# A nanobody against a Dictyoglomus acyltransferase

The surface that this nanobody covers on the phospholipid/glycerol acyltransferase from Dictyoglomus is made mostly of loops, with a few residues from helices. It presents exposed backbone, prolines and a glycine, along with the long side chains of lysine, glutamate and tyrosine.

Target sequence: MKRRKYSTKFQFFVYKSIAGVIKVLLKRIYKLEINGLENVPLEGPVIIAPNHRSSLDVLAIAVSLPRPIKALGKVERFKYPLLGRFAQYLGGIPVERGHADLSAVKGGIEVLKRGEILLIFPEGTRLRLEKKDIKPKRGIGYFAAKMKVPVVPTAIIGADCIWPPEKKLPALKGRIKVIFLQPVYYEGEPDRIKEEEFTNKIMSQIEEVLRRESLNHEAN

Starting nanobody: EVQLVESGGGLVQPGGSLRLSCAASGFNISKYYMSWVRQAPGKGLEWIGTINLYGYPFYNPSLKSLVTISRDNSKNTLYLQMNSLRAEDTATYYCAASPFAVSPNELKGAEYWGQGTTVTVSS

Computed backbone of the complex, before any changes:
Amino acid sequence: MKRRKYSTKFQFFVYKSIAGVIKVLLKRIYKLEINGLENVPLEGPVIIAPNHRSSLDVLAIAVSLPRPIKALGKVERFKYPLLGRFAQYLGGIPVERGHADLSAVKGGIEVLKRGEILLIFPEGTRLRLEKKDIKPKRGIGYFAAKMKVPVVPTAIIGADCIWPPEKKLPALKGRIKVIFLQPVYYEGEPDRIKEEEFTNKIMSQIEEVLRRESLNHEAN
Amino acid sequence: EVQLVESGGGLVQPGGSLRLSCAASGFNISKYYMSWVRQAPGKGLEWIGTINLYGYPFYNPSLKSLVTISRDNSKNTLYLQMNSLRAEDTATYYCAASPFAVSPNELKGAEYWGQGTTVTVSS
Repeated sequence: MKRRKYSTKFQFFVYKSIAGVIKVLLKRIYKLEINGLENVPLEGPVIIAPNHRSSLDVLAIAVSLPRPIKALGKVERFKYPLLGRFAQYLGGIPVERGHADLSAVKGGIEVLKRGEILLIFPEGTRLRLEKKDIKPKRGIGYFAAKMKVPVVPTAIIGADCIWPPEKKLPALKGRIKVIFLQPVYYEGEPDRIKEEEFTNKIMSQIEEVLRRESLNHEAN
Repeated sequence: EVQLVESGGGLVQPGGSLRLSCAASGFNISKYYMSWVRQAPGKGLEWIGTINLYGYPFYNPSLKSLVTISRDNSKNTLYLQMNSLRAEDTATYYCAASPFAVSPNELKGAEYWGQGTTVTVSS
């Protein structure tokens, strides 16, 4: 997929405007709370690695960040006419077959080479390089090992109660919390086992926060 | 023994251009994120930009129209080209190396630092 460079100023202005409006709506309607934003570098390449339980997940992350994101993997809710156009303005990279094929993997590498933010769901993206499937648990580890970029584990709480994947429209009530955790780096040479261990570490950190926040959420 | 040595500093007139070099020894810059950072007298560190393992630079947005970072892996050397220099660009310029992409907020975490070269922009 070729990037269009002649309209980047206008597309960036539209992106910031739309993201700003949506952020206000999420704060007003769903009381969006953003924690740990200081853990996301202001410049340079970063992988954002969130849990994925809701059609709102990519949107909540995108409006929480001061920088545009580009998502790797299938974002099914952004295939609807209006949300699909919005995802394109957010700089997302929709995957047509539910797998990241070679061109999508190269696109993700190019995002990180340019010093931009790449969003990868740790459990949900299968990589395919030259007819070889790379297991989902290697996906984040593969990029981290290859590019030596920080990975920010991210917990999204509450979005699944508002817009679970089986529903066409979101509920009118609920609360959303986005927590960016401390960056994690892949150390050493690329290695299949170490890449899986790295991804498991990311998933474990997210799961620990989700469990802790579930207890706090119920008490409120 | 690992060393980073900056060179090419000196006095330059406002509006002029200058090219700084950073020669590395004891390690291979091709495996490192290489950065330029500067410190004006009495000021804190300011990140200028970083060039990744594959030769793609990314810059401090306030400086990106004025600077160009490049690398020559065969000479194990990093370069900083600065144009349209102003008095406020007077600073000591450092190169730094990290095996990871570090954020501007974490520049102190770079694995190797040079000693710096001083650039003075004055009439």

All structures here are modeled, and the effects on binding are predictions that no experiment has tested. Each design is made from the best one so far, called the parent, and compared with it. Numbering runs sequentially along each chain, without an antibody scheme. Target residues are identified as such, and all others belong to the nanobody.

## CDR2 and the surface around target K113

Design 1 changes N to A at position 52 and F to M at position 58, both in CDR2, and the pair is expected to hurt binding severely. In the parent, N52 hydrogen bonds to the backbone of target K113, while F58 lies against target G44, P45 and G115. Alanine cannot make that side-chain bond, and methionine replaces a flat ring with a flexible chain. Either loss could matter, but the variant has no reliable modeled position on the target. The parent stays.

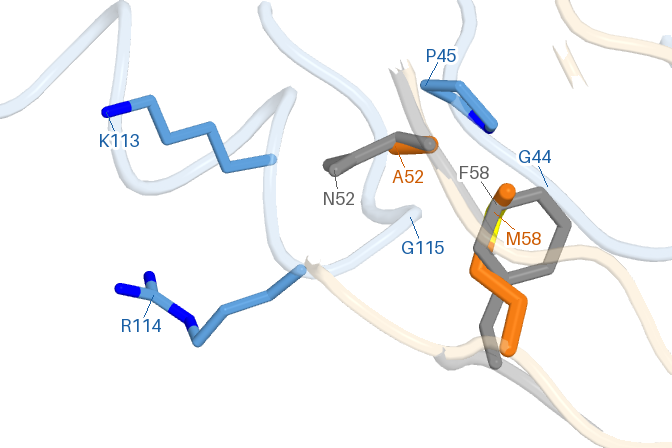
N to A at position 52 and F to M at position 58 are laid onto the parent's pose near target G44, P45, K113 and G115, with old side chains gray, new ones orange and target residues blue. These views use one predicted model apiece and draw its polar contacts as dashes; the discussion ignores those that don't recur across predictions.

Design 2 combines Y to N at position 54 in CDR2 with E to D at position 106 in CDR3, and is computed to be strongly unfavorable. Y54 rests on target K113 and M147 in the parent, and E106 hydrogen bonds to target Y185. Both replacements are shorter and may fail to reach these partners, although the new complex is too uncertain to show this. Neither is kept.

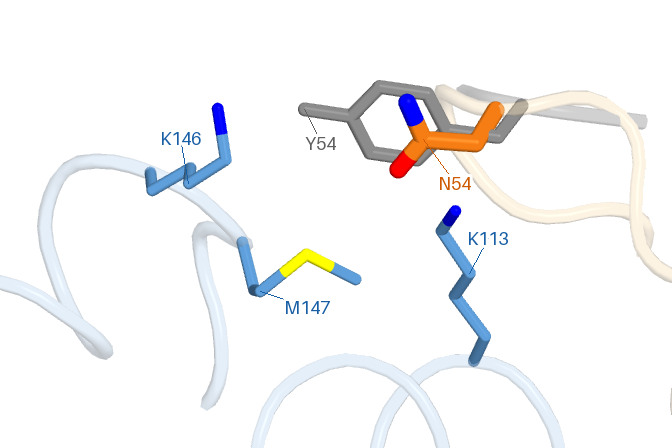
Y to N at position 54 is shown with target K113, K146 and M147.

## CDR3 beside target K148 and Y185

In design 3, V to A at position 102 is expected to make little difference. This CDR3 residue only grazes target Y185, whether it is valine or alanine, so the two methyl groups removed probably contribute little. The parent keeps its valine.

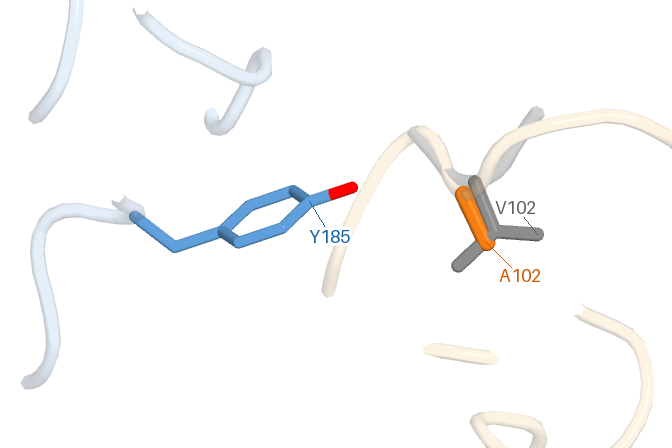
V to A at position 102 is shown beside target Y185.

Design 4 carries P to A at position 99 and A to T at position 101, which together are expected to hurt greatly. P99 makes only glancing contact with target K148, but A101 fits against target P45 and V149, and its backbone hydrogen bonds to that of target K148. Such a close approach may leave no room for a branched threonine, and losing proline may also loosen CDR3. The variant cannot be placed with confidence, and both mutations are dropped.

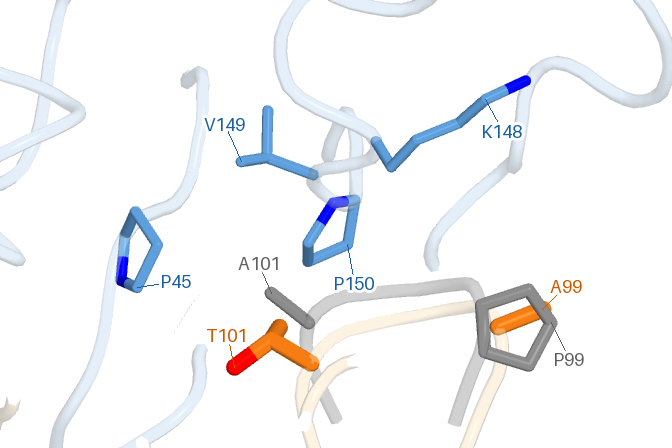
P to A at position 99 and A to T at position 101 appear with target P45, K148, V149 and P150.

## The aromatic residues of the three loops

Design 5 makes one mutation in CDR2, F to Y at position 58, and it is computed to be favorable. The tyrosine covers target G44, P45 and G115 just as phenylalanine does, while in CDR3, N105 gains a contact with target L42. A flat ring suits the exposed backbone of glycine and the ring of proline, but the local contacts do not explain why the added hydroxyl is preferred. This design becomes the parent.

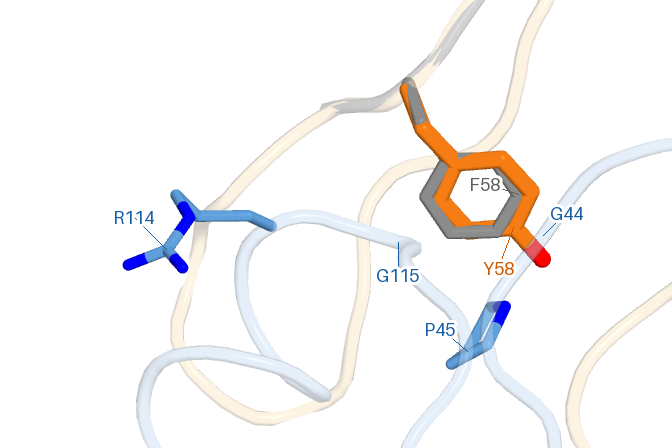
F to Y at position 58 is shown against target G44, P45, R114 and G115.

Design 6 pairs Y to R at position 33 in CDR1 with Y to M at position 59 in CDR2, and is expected to hurt badly. Y33 hydrogen bonds to the backbone of target M147 and leans on target K148, whereas Y59 scarcely reaches target E43. Arginine would put a positive charge beside the lysine. Repulsion is therefore plausible, though with two mutations and no dependable structure it remains an inference. The parent is unchanged.

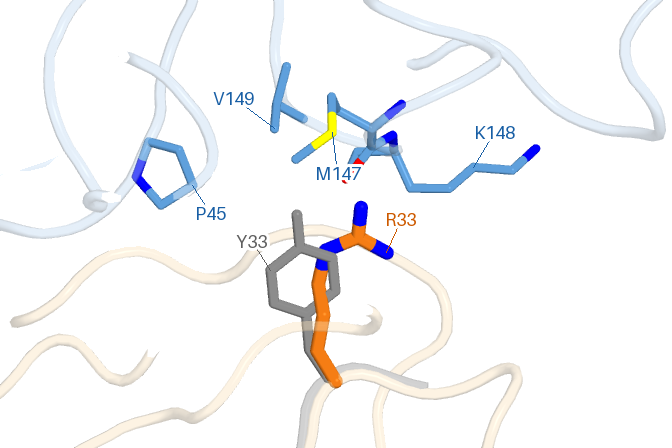
Y to R at position 33 is laid onto the parent's pose beside target P45, M147, K148 and V149.

Design 7 introduces Y to W at position 54 and F to W at position 100, a combination that is expected to help. In CDR2, W54 keeps the contacts with target K113 and M147 but gives up the hydrogen bond that Y54 makes to the backbone of target K146 in this parent. In CDR3, W100 still lies against target K148, Y185 and E187, and it trades packing on target Y186 for a hydrogen bond to that residue's backbone. Broader rings may cover the long target side chains better, but neither mutation can take the credit alone. Both pass into the new parent.

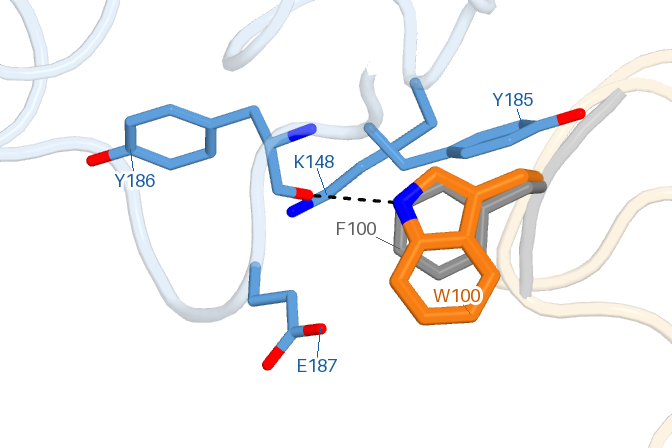
F to W at position 100 is shown among target K148, Y185, Y186 and E187.

Design 8, with Y to W at position 33 and V to E at position 102, is computed to be highly unfavorable. Tryptophan is bulkier than Y33 and lacks its hydroxyl, so it may disturb both the bond to the target M147 backbone and the fit against target K148. V102 brushes target E43 and G44 in this parent, where a glutamate could meet a like charge. No trustworthy pose emerges to separate these ideas, and the design is set aside.

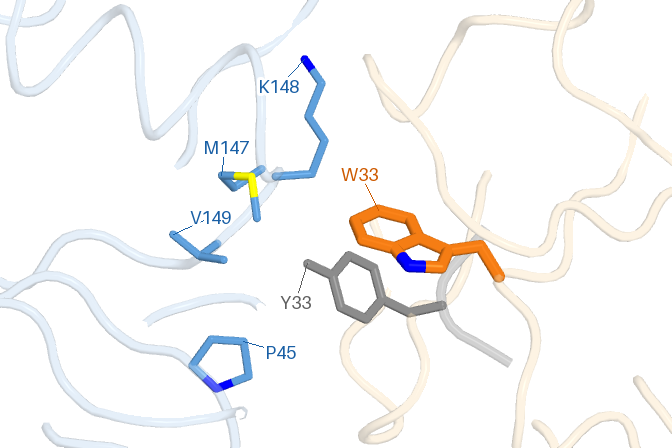
Y to W at position 33 appears with target P45, M147, K148 and V149.

## Contacts with the target loops around P45 and V149

Design 9 changes W to Y at position 54 and A to I at position 101, and is expected to hurt substantially. Its placement on the target is uncertain. Tyrosine already sits against target K113 and M147 in earlier parents, so suspicion falls mainly on isoleucine. Its bulk may crowd target P45 and V149 and pull apart the backbone pairing with target K148. W54 and A101 remain.

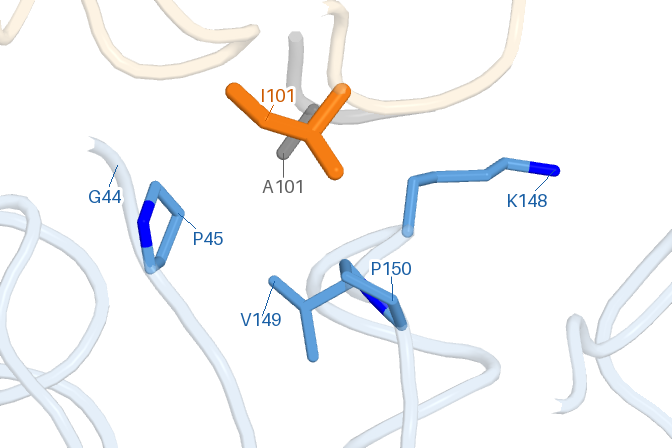
A to I at position 101 is shown with target G44, P45, K148, V149 and P150.

In design 10, Y to W at position 33 and Y to F at position 56 are together computed to be very unfavorable. Phenylalanine retains the ring that Y56 in CDR2 sets against target K113, making it the milder change. Tryptophan again threatens the contacts of Y33 with target M147 and K148. Both designs containing W33 lack a credible pose, which points to that residue without isolating it. The parent stands.

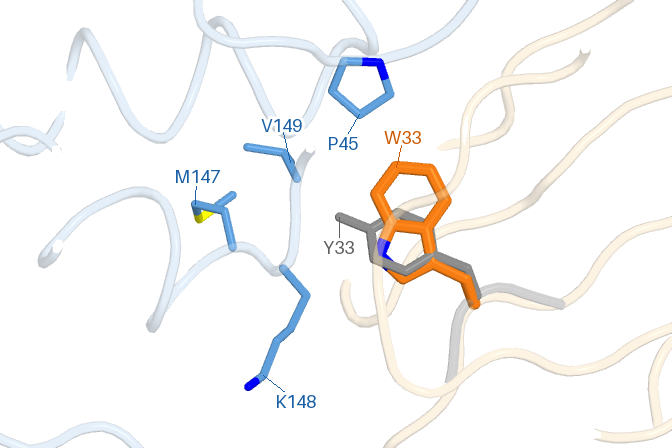
Y to W at position 33 is overlaid on the parent's pose near target P45, M147, K148 and V149.

Design 11 joins Y to I at position 33 with S to F at position 103, and this is expected to hurt sharply. Isoleucine offers neither a ring for target K148 nor a hydroxyl for the backbone of target M147. In CDR3, the small S103 sits against target P41, where a phenyl ring may not fit. The modeled complex is too doubtful to assign blame, and neither mutation goes forward.

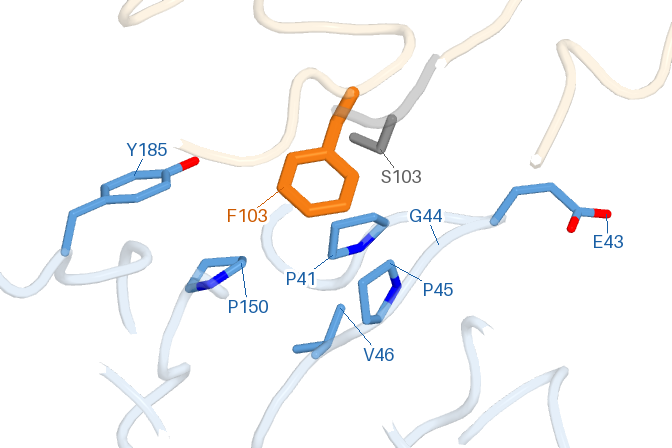
S to F at position 103 is shown near target P41, E43, P45 and Y185.

## CDR2 and the far end of CDR3

Design 12 makes Y to F at position 58 and N to T at position 105, and is computed to be much less favorable than the parent. In that parent, N105 hydrogen bonds to the backbone of target V40 and L42 and nestles against target P41 and L42. Threonine holds no lasting contact. The nanobody shifts, so that S103 leaves target P41 and P104 leaves target L42 and E43, while F58 still covers target G44 and P45 and adds target E43. Losing the asparagine amide probably frees this end of CDR3, though design 5 suggests that F58 has its own cost. Both mutations are discarded.

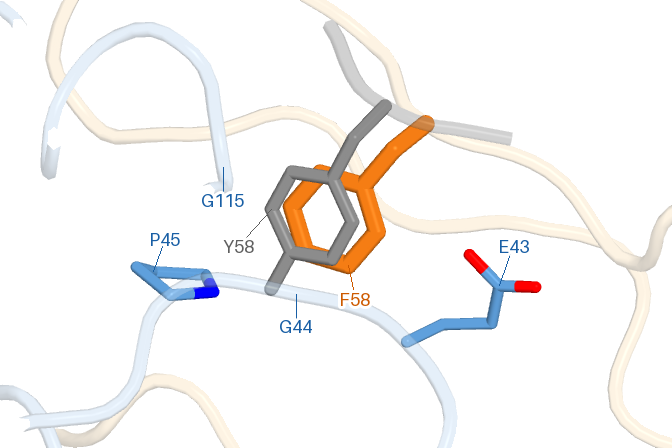
Y to F at position 58 appears beside target E43, G44, P45 and G115.

Design 13, with W to D at position 54 and N to I at position 105, is expected to hurt a great deal. D54 forms a salt bridge with target K113 but loses target M147, and I105 has no stable partner. In the altered pose, Y58 gains target R114 and G115 and V102 gains target Y185. Meanwhile Y33, P61 and S103 lose their packing against target K148, E43 and P41, respectively. The new charge pair apparently cannot offset the lost packing and hydrogen bonds, and the parent is retained.

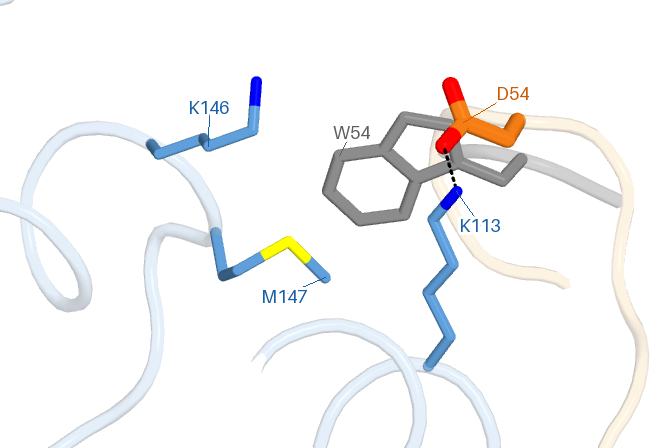
W to D at position 54 is shown with target K113, K146 and M147.

Design 14 changes W to F at position 100 and E to T at position 106, and the result is computed to be favorable. F100 gives up the hydrogen bond to the target Y186 backbone and packs against that residue instead, keeping target K148, Y185 and E187. E106 has no persistent contact in this parent, and T106 only skims target Y185. Removing an unpaired charge near a surface bearing glutamates may help, but the contacts do not settle which mutation matters. This design becomes the parent.

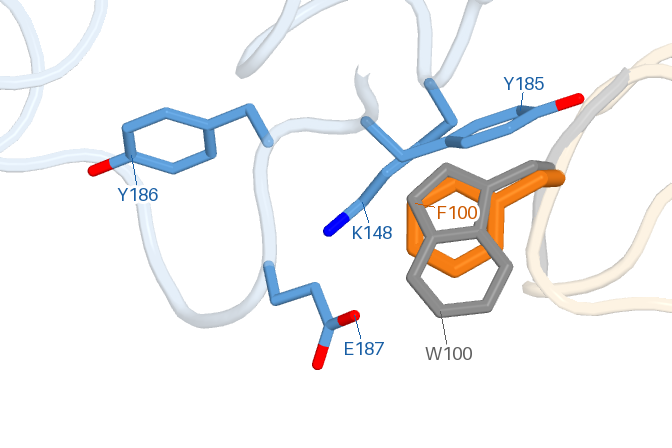
W to F at position 100 is shown among target K148, Y185, Y186 and E187.

## The tyrosines of CDR2

In design 15, Y to L at position 58 is expected to hurt severely. Leucine touches target E43 and no longer covers target G44 and P45. Because this mutation stands alone, it suggests that hydrophobicity is not enough here and that the glycine and proline need a flat ring. Y58 stays.

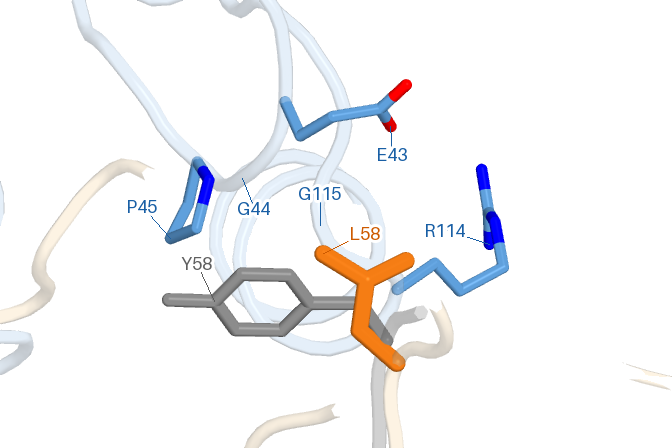
Y to L at position 58 appears with target E43, G44, P45, R114 and G115.

Design 16 changes Y to D at position 56 and is computed to be roughly neutral. Tyrosine lies along target K113, whereas aspartate hardly reaches it. The ring may contribute little, or attraction to the lysine may compensate for its loss. The parent keeps Y56.

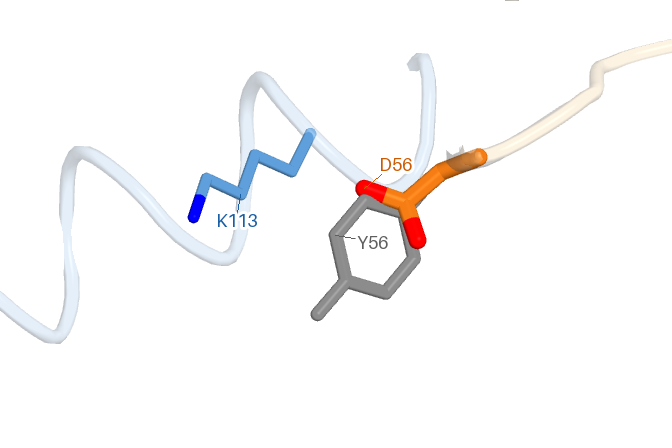
Y to D at position 56 is shown beside target K113.

## The whole interface

Design 14 is the best of the series, with a confidently modeled interface and predicted binding far better than that of the start. It carries Y to W at position 54, F to Y at position 58 and E to T at position 106.

Final nanobody: EVQLVESGGGLVQPGGSLRLSCAASGFNISKYYMSWVRQAPGKGLEWIGTINLWGYPYYNPSLKSLVTISRDNSKNTLYLQMNSLRAEDTATYYCAASPFAVSPNTLKGAEYWGQGTTVTVSS

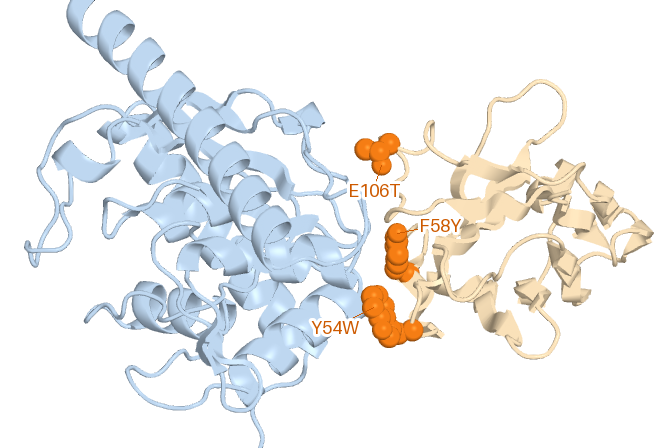
The final complex is shown with the target pale blue, the nanobody pale orange and the side chains that differ from the start as orange spheres.

The predictions favor a binder that lays aromatic rings on this surface and hydrogen bonds to its exposed backbone. The clearest preference, supported by single mutations, is for tyrosine at position 58 over target G44 and P45. The best design also sets W54 on target K113 and M147, and F100 on target K148 and Y185 through E187, though these rings are varied only alongside other mutations.

Paired mutations likewise suggest keeping the residues that bond to the target backbone: Y33 at target M147, N52 at target K113, a small A101 at target K148, and N105, which in the final model reaches target E38, V40 and L42. Positions 56 and 102 look more forgiving, accepting aspartate and alanine, respectively. The changes to avoid, on these predictions, are removing the ring at position 58, replacing Y33 or either asparagine, putting a short polar residue at position 54, and adding bulk at position 101 or 103.